Interviewer: A glycine, the second of a pair, forms the very tip of our target, the molybdopterin synthase sulfur carrier subunit. The target sequence is: MCWCVSVLYFARSAELAGLRCETLSVPREITSLQLWEEIVKVHPRLAVIRDQVVFAVRQEYVLLGDQVLVLQPGDEVAIIPPISGG

The binder is an antibody Fv, numbered sequentially along each chain, and starts as: VH: QVQLQQSGPRLVRPSQTLSLTCAISGDSISSSMSLLSWIRQSPSRGLEWLGRTLYFGSSVNDYAVSVKSRITVNPDTSRNQFTLQLNSVTPEDTALYYCARVNFDDYEDYSAIHYWGQGTLVTVSS VL: QSALTQPASVSGSPGQSITISCTGTSSDIGRYDYVSWYQQHPDKAPKVLLYEVSKRASGVSSRFSGSKSGNTASLTISGLQAEDQADYHCSSAGILLDAVFGGGTKLTVL

Structure prediction before any mutation:
Amino acid sequence: MCWCVSVLYFARSAELAGLRCETLSVPREITSLQLWEEIVKVHPRLAVIRDQVVFAVRQEYVLLGDQVLVLQPGDEVAIIPPISGG
Amino acid sequence: QVQLQQSGPRLVRPSQTLSLTCAISGDSISSSMSLLSWIRQSPSRGLEWLGRTLYFGSSVNDYAVSVKSRITVNPDTSRNQFTLQLNSVTPEDTALYYCARVNFDDYEDYSAIHYWGQGTLVTVSS
Amino acid sequence: QSALTQPASVSGSPGQSITISCTGTSSDIGRYDYVSWYQQHPDKAPKVLLYEVSKRASGVSSRFSGSKSGNTASLTISGLQAEDQADYHCSSAGILLDAVFGGGTKLTVL
């Protein structure tokens, strides 16, 4: 089962994605690394910042990895961008 | 340009709550992702990061372990400001307090703290 | 105490070059290039000089330069001037921009 969530892009991540906000349909339970992979499928240029990215979602920072996110409809997932361009 | 203006009391008694406000002009804290921070400075500890809120409509708060049980940082987007509350103060909380902001829309400027308030010297004593 | 180690004081004469060190670990300075340097004159807020190890903030003189080797970052001030007399703070940030500061270095210009 999938939910629509808002993905927010800032600074370098917005430049690479070409927009500041979009809605994605994702599984209700997904690892943070799997969520990143879904985002990169839509925006392949984001791959260059993978090792510098952190999510901010529901009042928590989430590092990319095996941590499972239990998302709700309308959740906002902010892509905390790298400090500098790569 | 962007300026941070601090306000709040200069003398606080032990066990009371220290409350400081940082007003931002020249930019809006709701226009982009903002990292809103409080830092203090004392002769014995130098610059010490206390806490922050990452604001992007929702907030993620992160506080230094030394003050985590006593601190709250809150954005107030309607007044374009953010606050520090530090509960149960002791004389060891006497310091010069600074607010600071990083705006993530300014890609080349967000790697360091470019915007500091003017500082508020807070004395905690009876 | 401070996560980053700086000398407590350094001194130099006008026209000379001086270097201030900032030593951390392989987990901070040794891992990330999010190193910043701040200048602070008496009764003033800190002002950023350098960020990302070696990039100068807007309006900062080219006399200020930065580098990093291993776990140590360095600020070099060439052509030392009287107005360079100030406190200098290094900071290092991780991926979450969770900055820590050095203990600070007082620069005296003789």

How do they meet?

Designer: All structures and binding outcomes here are computed predictions, not measurements. VH L54, F56 and V60 cover the target surface around A56, Y61 and I80, while VL I95 and L96 lie against target V54. Both chains touch I83 in the target's tail, and VH D105 forms a salt bridge with target R20.

Interviewer: Give a verdict on V to I at position 60 of VH: tighter, looser or the same?

Designer: Tighter, by prediction, so it becomes the incumbent, our best design so far. This CDR-H2 residue keeps target Q59, E60 and Y61 and, one carbon larger, also reaches A56. The pose shifts too: target I83 trades VH Y110, VH S111 and VL Y34 for VH L35 and R52, while target G85 meets VH W49. The gain may owe something to both effects.

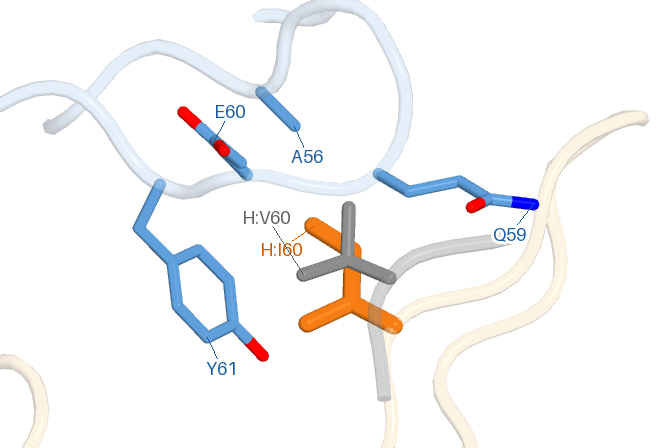
V to I at VH position 60 beside target A56, Q59, E60 and Y61, with the old side chain gray, the new one orange and target residues blue. Here and below, any dashes link polar atoms that lie close in one sampled model; a bond that most other predictions lack is treated as absent in the text.

Interviewer: What is the expected outcome of L to F at position 35 of VH?

Designer: Likely impaired, so the incumbent stays. In CDR-H1, leucine touches target I83 and G86, but phenylalanine keeps only G86. VH W49 and R52 also lose contacts with the tail. New ones form elsewhere, yet the rigid ring seems too bulky for this spot.

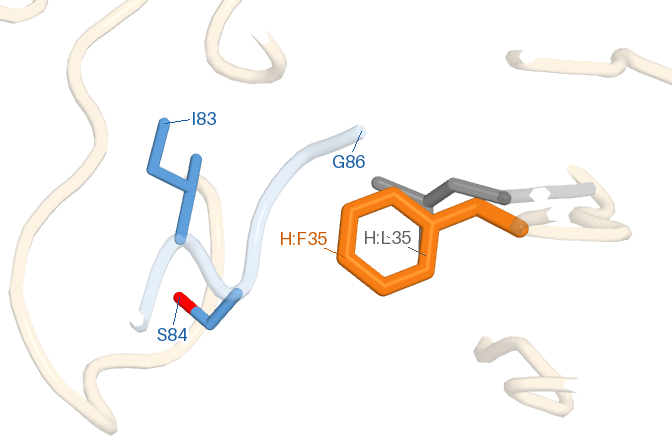
L to F at VH position 35, with target I83, S84 and G86.

Interviewer: Is the mutant with A to F at position 99 of VL a stronger binder?

Designer: No, it is predicted to be weaker. The CDR-L3 alanine rests against target G85, whereas phenylalanine finds no lasting partner. The pose moves, and target I83 leaves VH L35 and R52 for VH Y110, VL Y34 and VL L97. The ring apparently unseats the tail.

Interviewer: Before adopting anything else, keep that same incumbent as the reference.

Designer: It remains the reference, and in order of trial a triple mutant precedes that phenylalanine: M to L at position 33, L to F at position 54 and I to V at position 60, all in VH. Its predicted binding is far weaker. The original residues cover target F10, I80, A56 and Q59 through Y61. The mutant has no reliable pose, so its contacts cannot tell us which replacement is responsible.

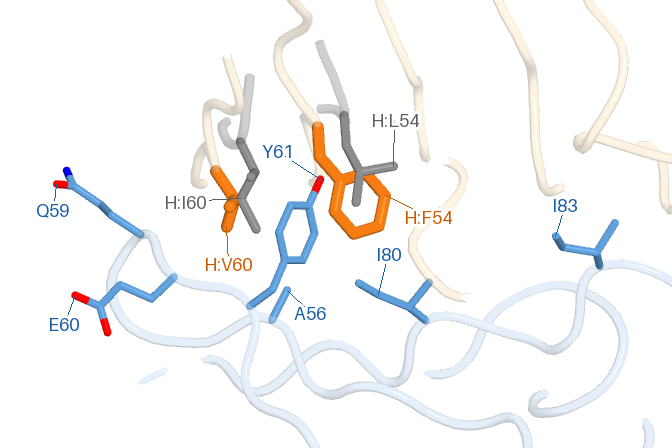
I to V at VH position 60 and L to F at VH position 54, with target A56, Y61, I80 and I83.

Interviewer: So what is the verdict on its successor, A to F at position 99 of VL?

Designer: Looser in the model, with the contact to target G85 gone. Neither mutant is carried forward.

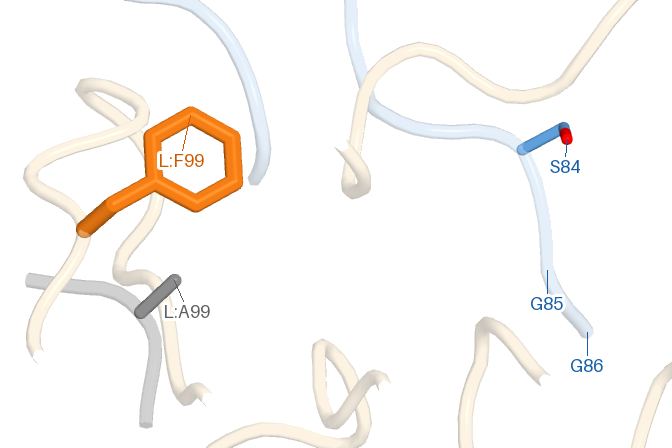
A to F at VL position 99, with target S84, G85 and G86.

Interviewer: What do you expect from L to T at position 35 of VH?

Designer: Likely improved binding, and this is the new incumbent. Threonine still touches target I83 and G86. VH R52 now reaches target G86 and VH F56 reaches target F10, although VH I60 lets go of target A56. A smaller, partly polar side chain plausibly suits the tail's exposed backbone, leaving room that phenylalanine does not.

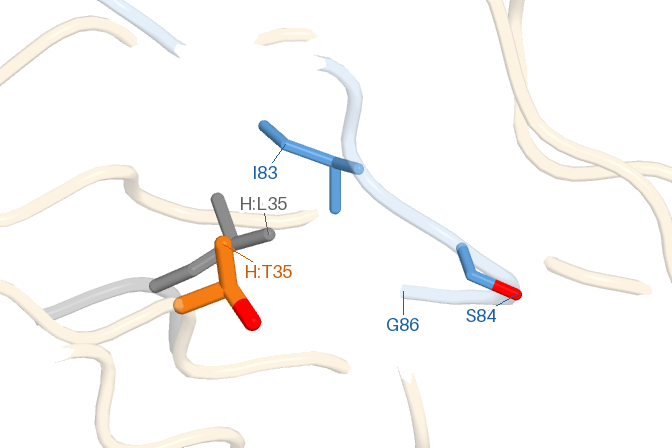
L to T at VH position 35, with target I83, S84 and G86.

Interviewer: Does L to P at position 96 of VL make a stronger binder?

Designer: No, it is predicted to be equivalent, and leucine stays. This CDR-L3 leucine spans target V54, Y61 and L63, while the compact proline touches only Y61. Either the extra reach matters little, or proline compensates by stiffening the loop.

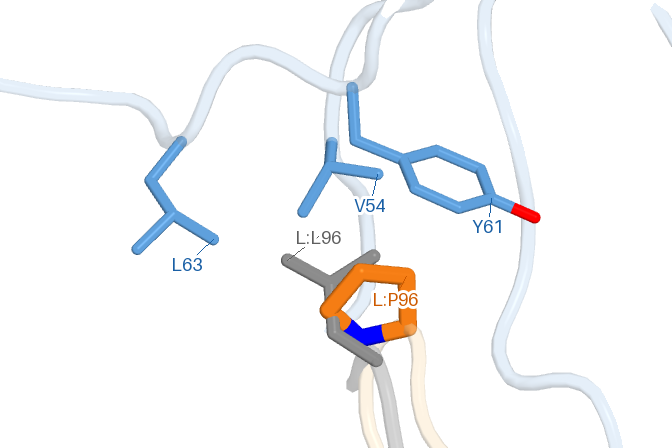
L to P at VL position 96, with target V54, Y61 and L63.

Interviewer: Take S to N at position 37, Y to A at position 110 and S to N at position 111, all in VH. Tighter, looser or the same?

Designer: Much looser in the prediction. VH S37 hydrogen-bonds to the backbone of target G86, and asparagine loses that hold. VH Y110 lies against target A11 and R12, while alanine only grazes A11. VH N111 adds hydrogen bonds to target P82 and S84, but the salt bridge to target R20 disappears. Extra hydrogen bonds evidently need not repay losses elsewhere, though no single replacement can be blamed.

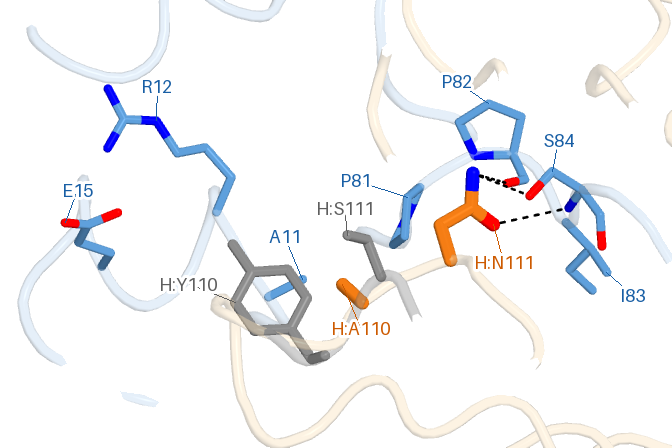
S to N at VH position 111 and Y to A at VH position 110, with target A11, R12, P82 and S84.

Interviewer: Report the expected outcome of G to H at position 94 of VL.

Designer: Likely impaired. This CDR-L3 glycine brushes target P82 and I83, and histidine brushes only P82, while VH Y107 gains target A11. Those small changes explain little. The loop may need glycine's compactness or backbone freedom.

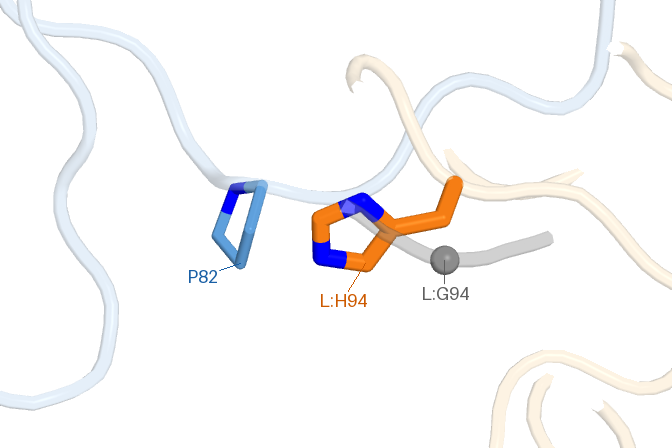
G to H at VL position 94 near target P82, with the old binder laid onto the new pose.

Interviewer: Is Y to D at position 110 of VH any stronger?

Designer: No, equivalent as modelled, so tyrosine stays. Aspartate gives up this CDR-H3 ring's contacts with target A11 and R12. VH R52 and VL I95 lose contacts too, while VL L97 gains target Y61. The ring seems dispensable in this incumbent.

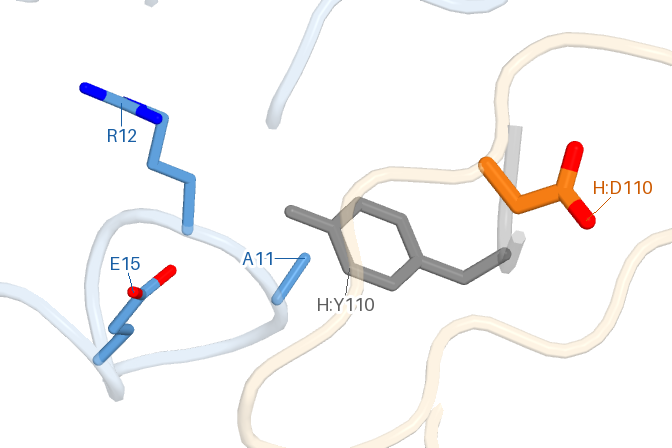
Y to D at VH position 110, with target A11, R12 and E15.

Interviewer: Your verdict on G to W at position 94 of VL?

Designer: Far looser, by prediction. Where glycine skims target P82 and I83, tryptophan skims only I83. VH I60 regains target A56, but VH S37 loses its hydrogen bond to target G86, and VL I95 leaves target V53 and V54. The large ring appears to disturb its neighbours without finding a pocket.

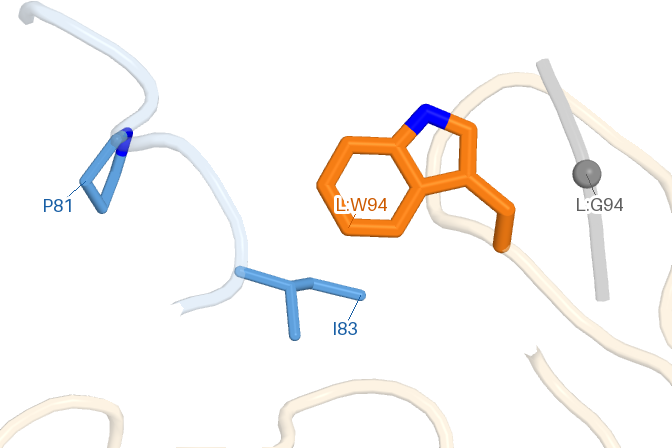
G to W at VL position 94 near target P81 and I83, with the old binder laid onto the new pose.

Interviewer: What is expected of G to F at position 94 of VL?

Designer: Likely impaired, and severely. Phenylalanine retains only a glancing contact with target I83. VH T35 loses target I83, and VH S37 and R52 lose their hydrogen bond and packing, respectively, with target G86. Every ring tried here fares worse than glycine, suggesting that bulk interferes with how the tail sits.

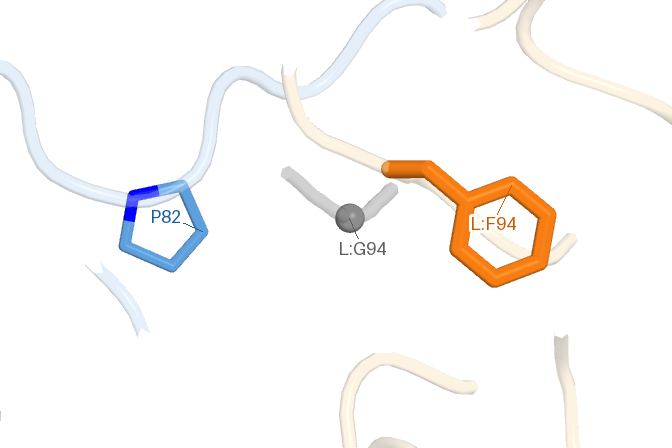
G to F at VL position 94, with target P82.

Interviewer: Combine D to W at position 106 of VH with I to F at position 95 and A to L at position 99 of VL. Is that stronger?

Designer: No, it is predicted to be far weaker. In the incumbent, VH D106 has no stable partner, VL I95 lies along target Q52, V53 and V54, and VL A99 meets target G85. All three replacements add hydrophobic bulk, but without a trustworthy pose the cause remains open.

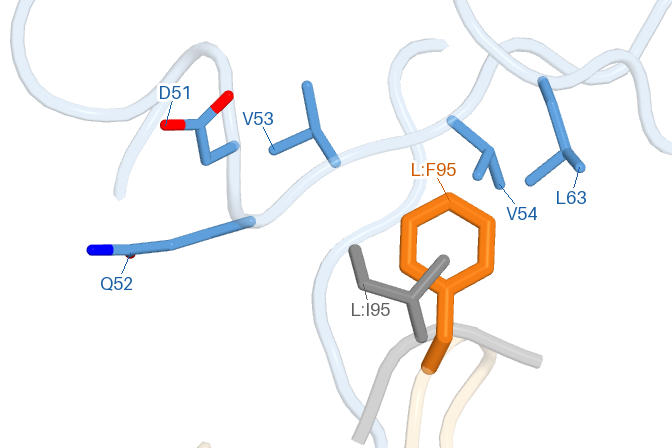
I to F at VL position 95 near target Q52, V53 and V54, with the mutant laid onto the earlier design's pose.

Interviewer: Tighter, looser or the same for Y to D at position 32 of VL?

Designer: Looser, as computed. The CDR-L1 tyrosine just reaches target D51, and aspartate makes no persistent contact. VL Y34 gains target S84, while VL I95 loses target V53. Repulsion between the two aspartates is a plausible reason.

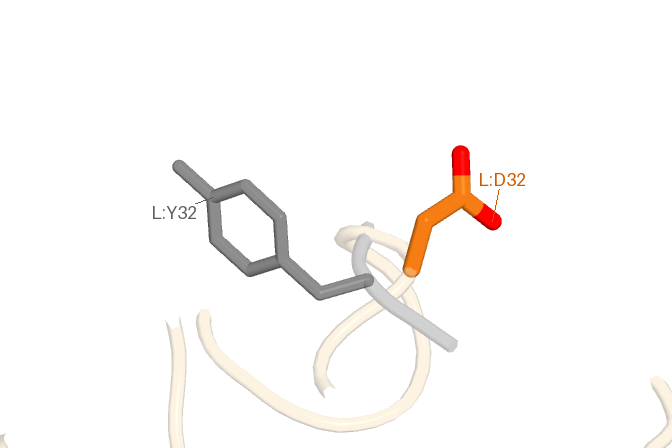
Y to D at VL position 32, with the old binder laid onto the new pose and no target residue close enough to draw.

Interviewer: Report the expected outcome of F to Y at position 104 of VH, together with A to G at position 93 and A to R at position 99 of VL.

Designer: Likely improved, and all three enter the incumbent. VH Y104 keeps target P81 and I83, loses A11, and adds a hydrogen bond to the I83 backbone. VL R99 keeps target G85 and hydrogen-bonds to the S84 backbone. VL G93 only grazes target S84, where alanine presses on I83 and S84.

VH R52 and Y110 also gain hydrogen bonds to the tail's backbone, while VH S111 loses its bond to target S84. Hydroxyl and guanidinium groups are good partners for exposed peptide groups, which may explain the gain, but the credit belongs to the set.

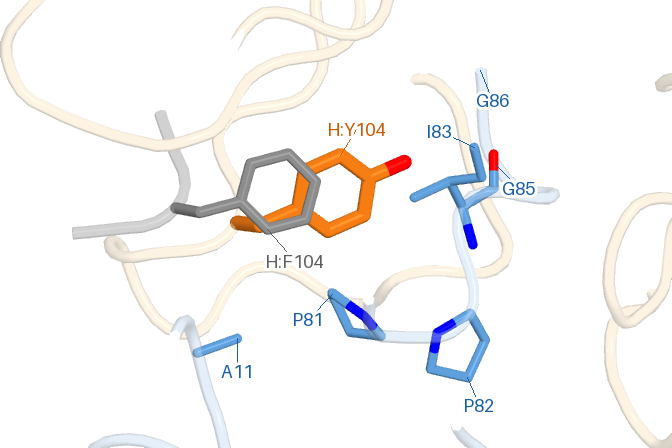
F to Y at VH position 104, with target A11, P81, P82, I83, G85 and G86.

Interviewer: Is the mutant with V to N at position 102 of VH stronger?

Designer: No, much weaker in the prediction. This CDR-H3 valine lightly touches target G85 and G86, and asparagine holds neither. VH T35 loses target I83, VH R52 loses its hydrogen bond there, and VL Y34 loses target S84. Valine may shape the tail's pocket in a way that a polar amide cannot.

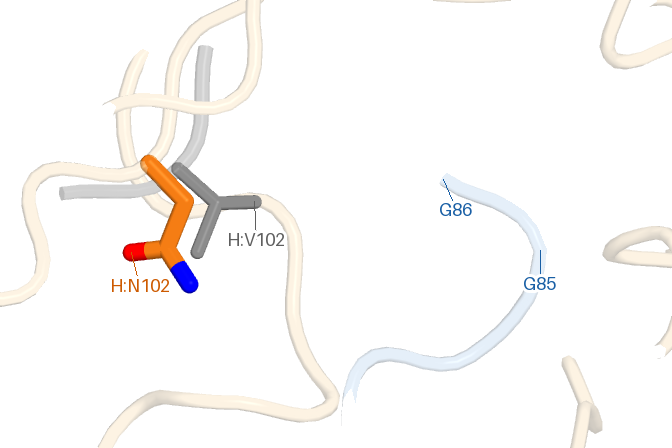
V to N at VH position 102, with target G85 and G86.

Interviewer: Give a verdict on L to F at position 54 of VH, on its own.

Designer: Looser, as modelled. Both side chains touch target Y61, I80 and I83, but VH W49 stops packing against target G86 and the salt bridge to target R20 breaks. The cost seems indirect, perhaps because the ring nudges the target out of position.

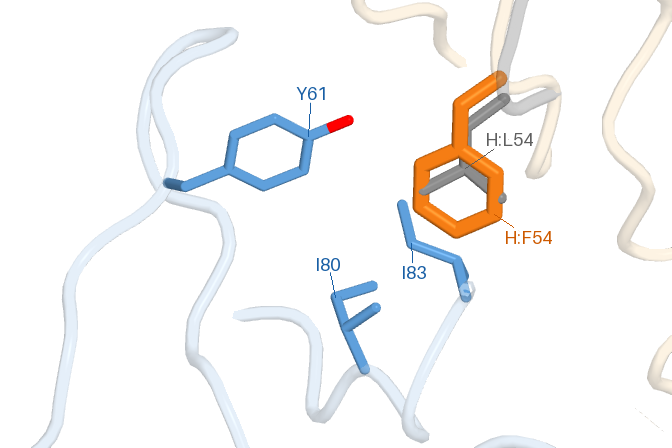
L to F at VH position 54, with target Y61, I80 and I83.

Interviewer: What do you expect from T to V at position 35, S to G at position 37 and I to A at position 113, all in VH?

Designer: Likely impaired, by a wide margin. VH T35 touches target I83 and G86, VH S37 hydrogen-bonds to target G86, and VH I113 skims target G85. Removing two hydroxyls and trimming a nonpolar side chain may dismantle the pocket, but no dependable pose emerges to show that or to separate the replacements.

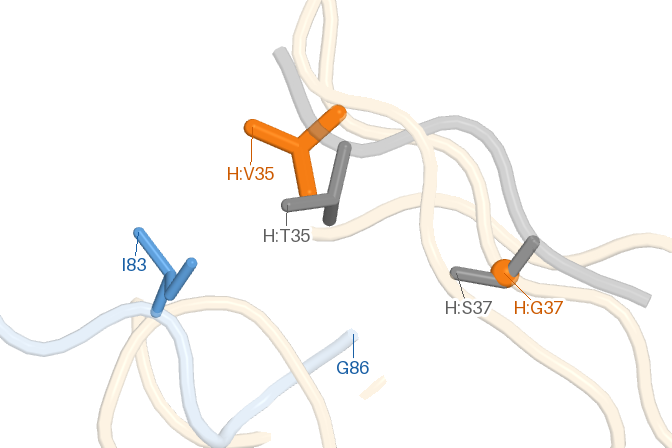
T to V at VH position 35 and S to G at VH position 37 near target I83 and G86, with the mutant laid onto the earlier design's pose.

Interviewer: Does Y to W at position 34 of VL give a stronger binder?

Designer: No, predicted binding is equivalent, so tyrosine stays. The CDR-L1 tyrosine touches target P82 and S84, and tryptophan keeps P82. VH W49 loses its packing with target G86 and VH Y110 its backbone bond to target G85, at no evident cost. Either ring seems able to sit against the proline.

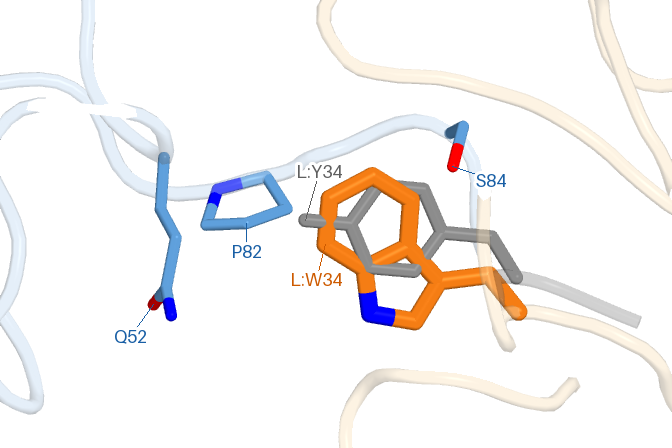
Y to W at VL position 34, with target Q52, P82 and S84.

Interviewer: Which design comes out best overall?

Designer: The one carrying VH T35, I60 and Y104 with VL G93 and R99. It is predicted to bind far better than the start, with a confidently modelled interface. Its sequence is: VH: QVQLQQSGPRLVRPSQTLSLTCAISGDSISSSMSTLSWIRQSPSRGLEWLGRTLYFGSSINDYAVSVKSRITVNPDTSRNQFTLQLNSVTPEDTALYYCARVNYDDYEDYSAIHYWGQGTLVTVSS VL: QSALTQPASVSGSPGQSITISCTGTSSDIGRYDYVSWYQQHPDKAPKVLLYEVSKRASGVSSRFSGSKSGNTASLTISGLQAEDQADYHCSSGGILLDRVFGGGTKLTVL

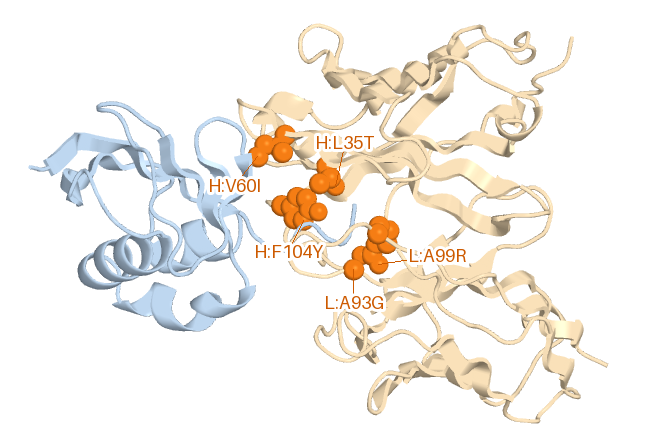
The whole final complex, with the target pale blue, the binder pale orange and side chains that differ from the start as orange spheres.

Interviewer: What does this target want from a binder?

Designer: The predictions favor a snug pocket that hydrogen-bonds to the backbone of its tail, whose glycines offer no side chains to grip. VH S37 and W49 bond to target G86, VH R52 and Y104 to target I83, and VL R99 to target S84. Around them, the preference is for a small threonine at VH 35, a nonpolar valine at VH 102 and glycine at VL 94.

Beyond the tail, they favor hydrophobic cover: VH M33 and F56 on target F10, and aliphatic VH L54 and I60 on target Y61. An acidic VH D105 pairs with target R20. VH 110, VL 34 and VL 96 each tolerate the single replacement tried.

They argue against phenylalanine at VH 35, VH 54 or VL 99, rings at VL 94, asparagine at VH 102, and aspartate at VL 32, near target D51. A residue that hardly touches this target is not necessarily free to change.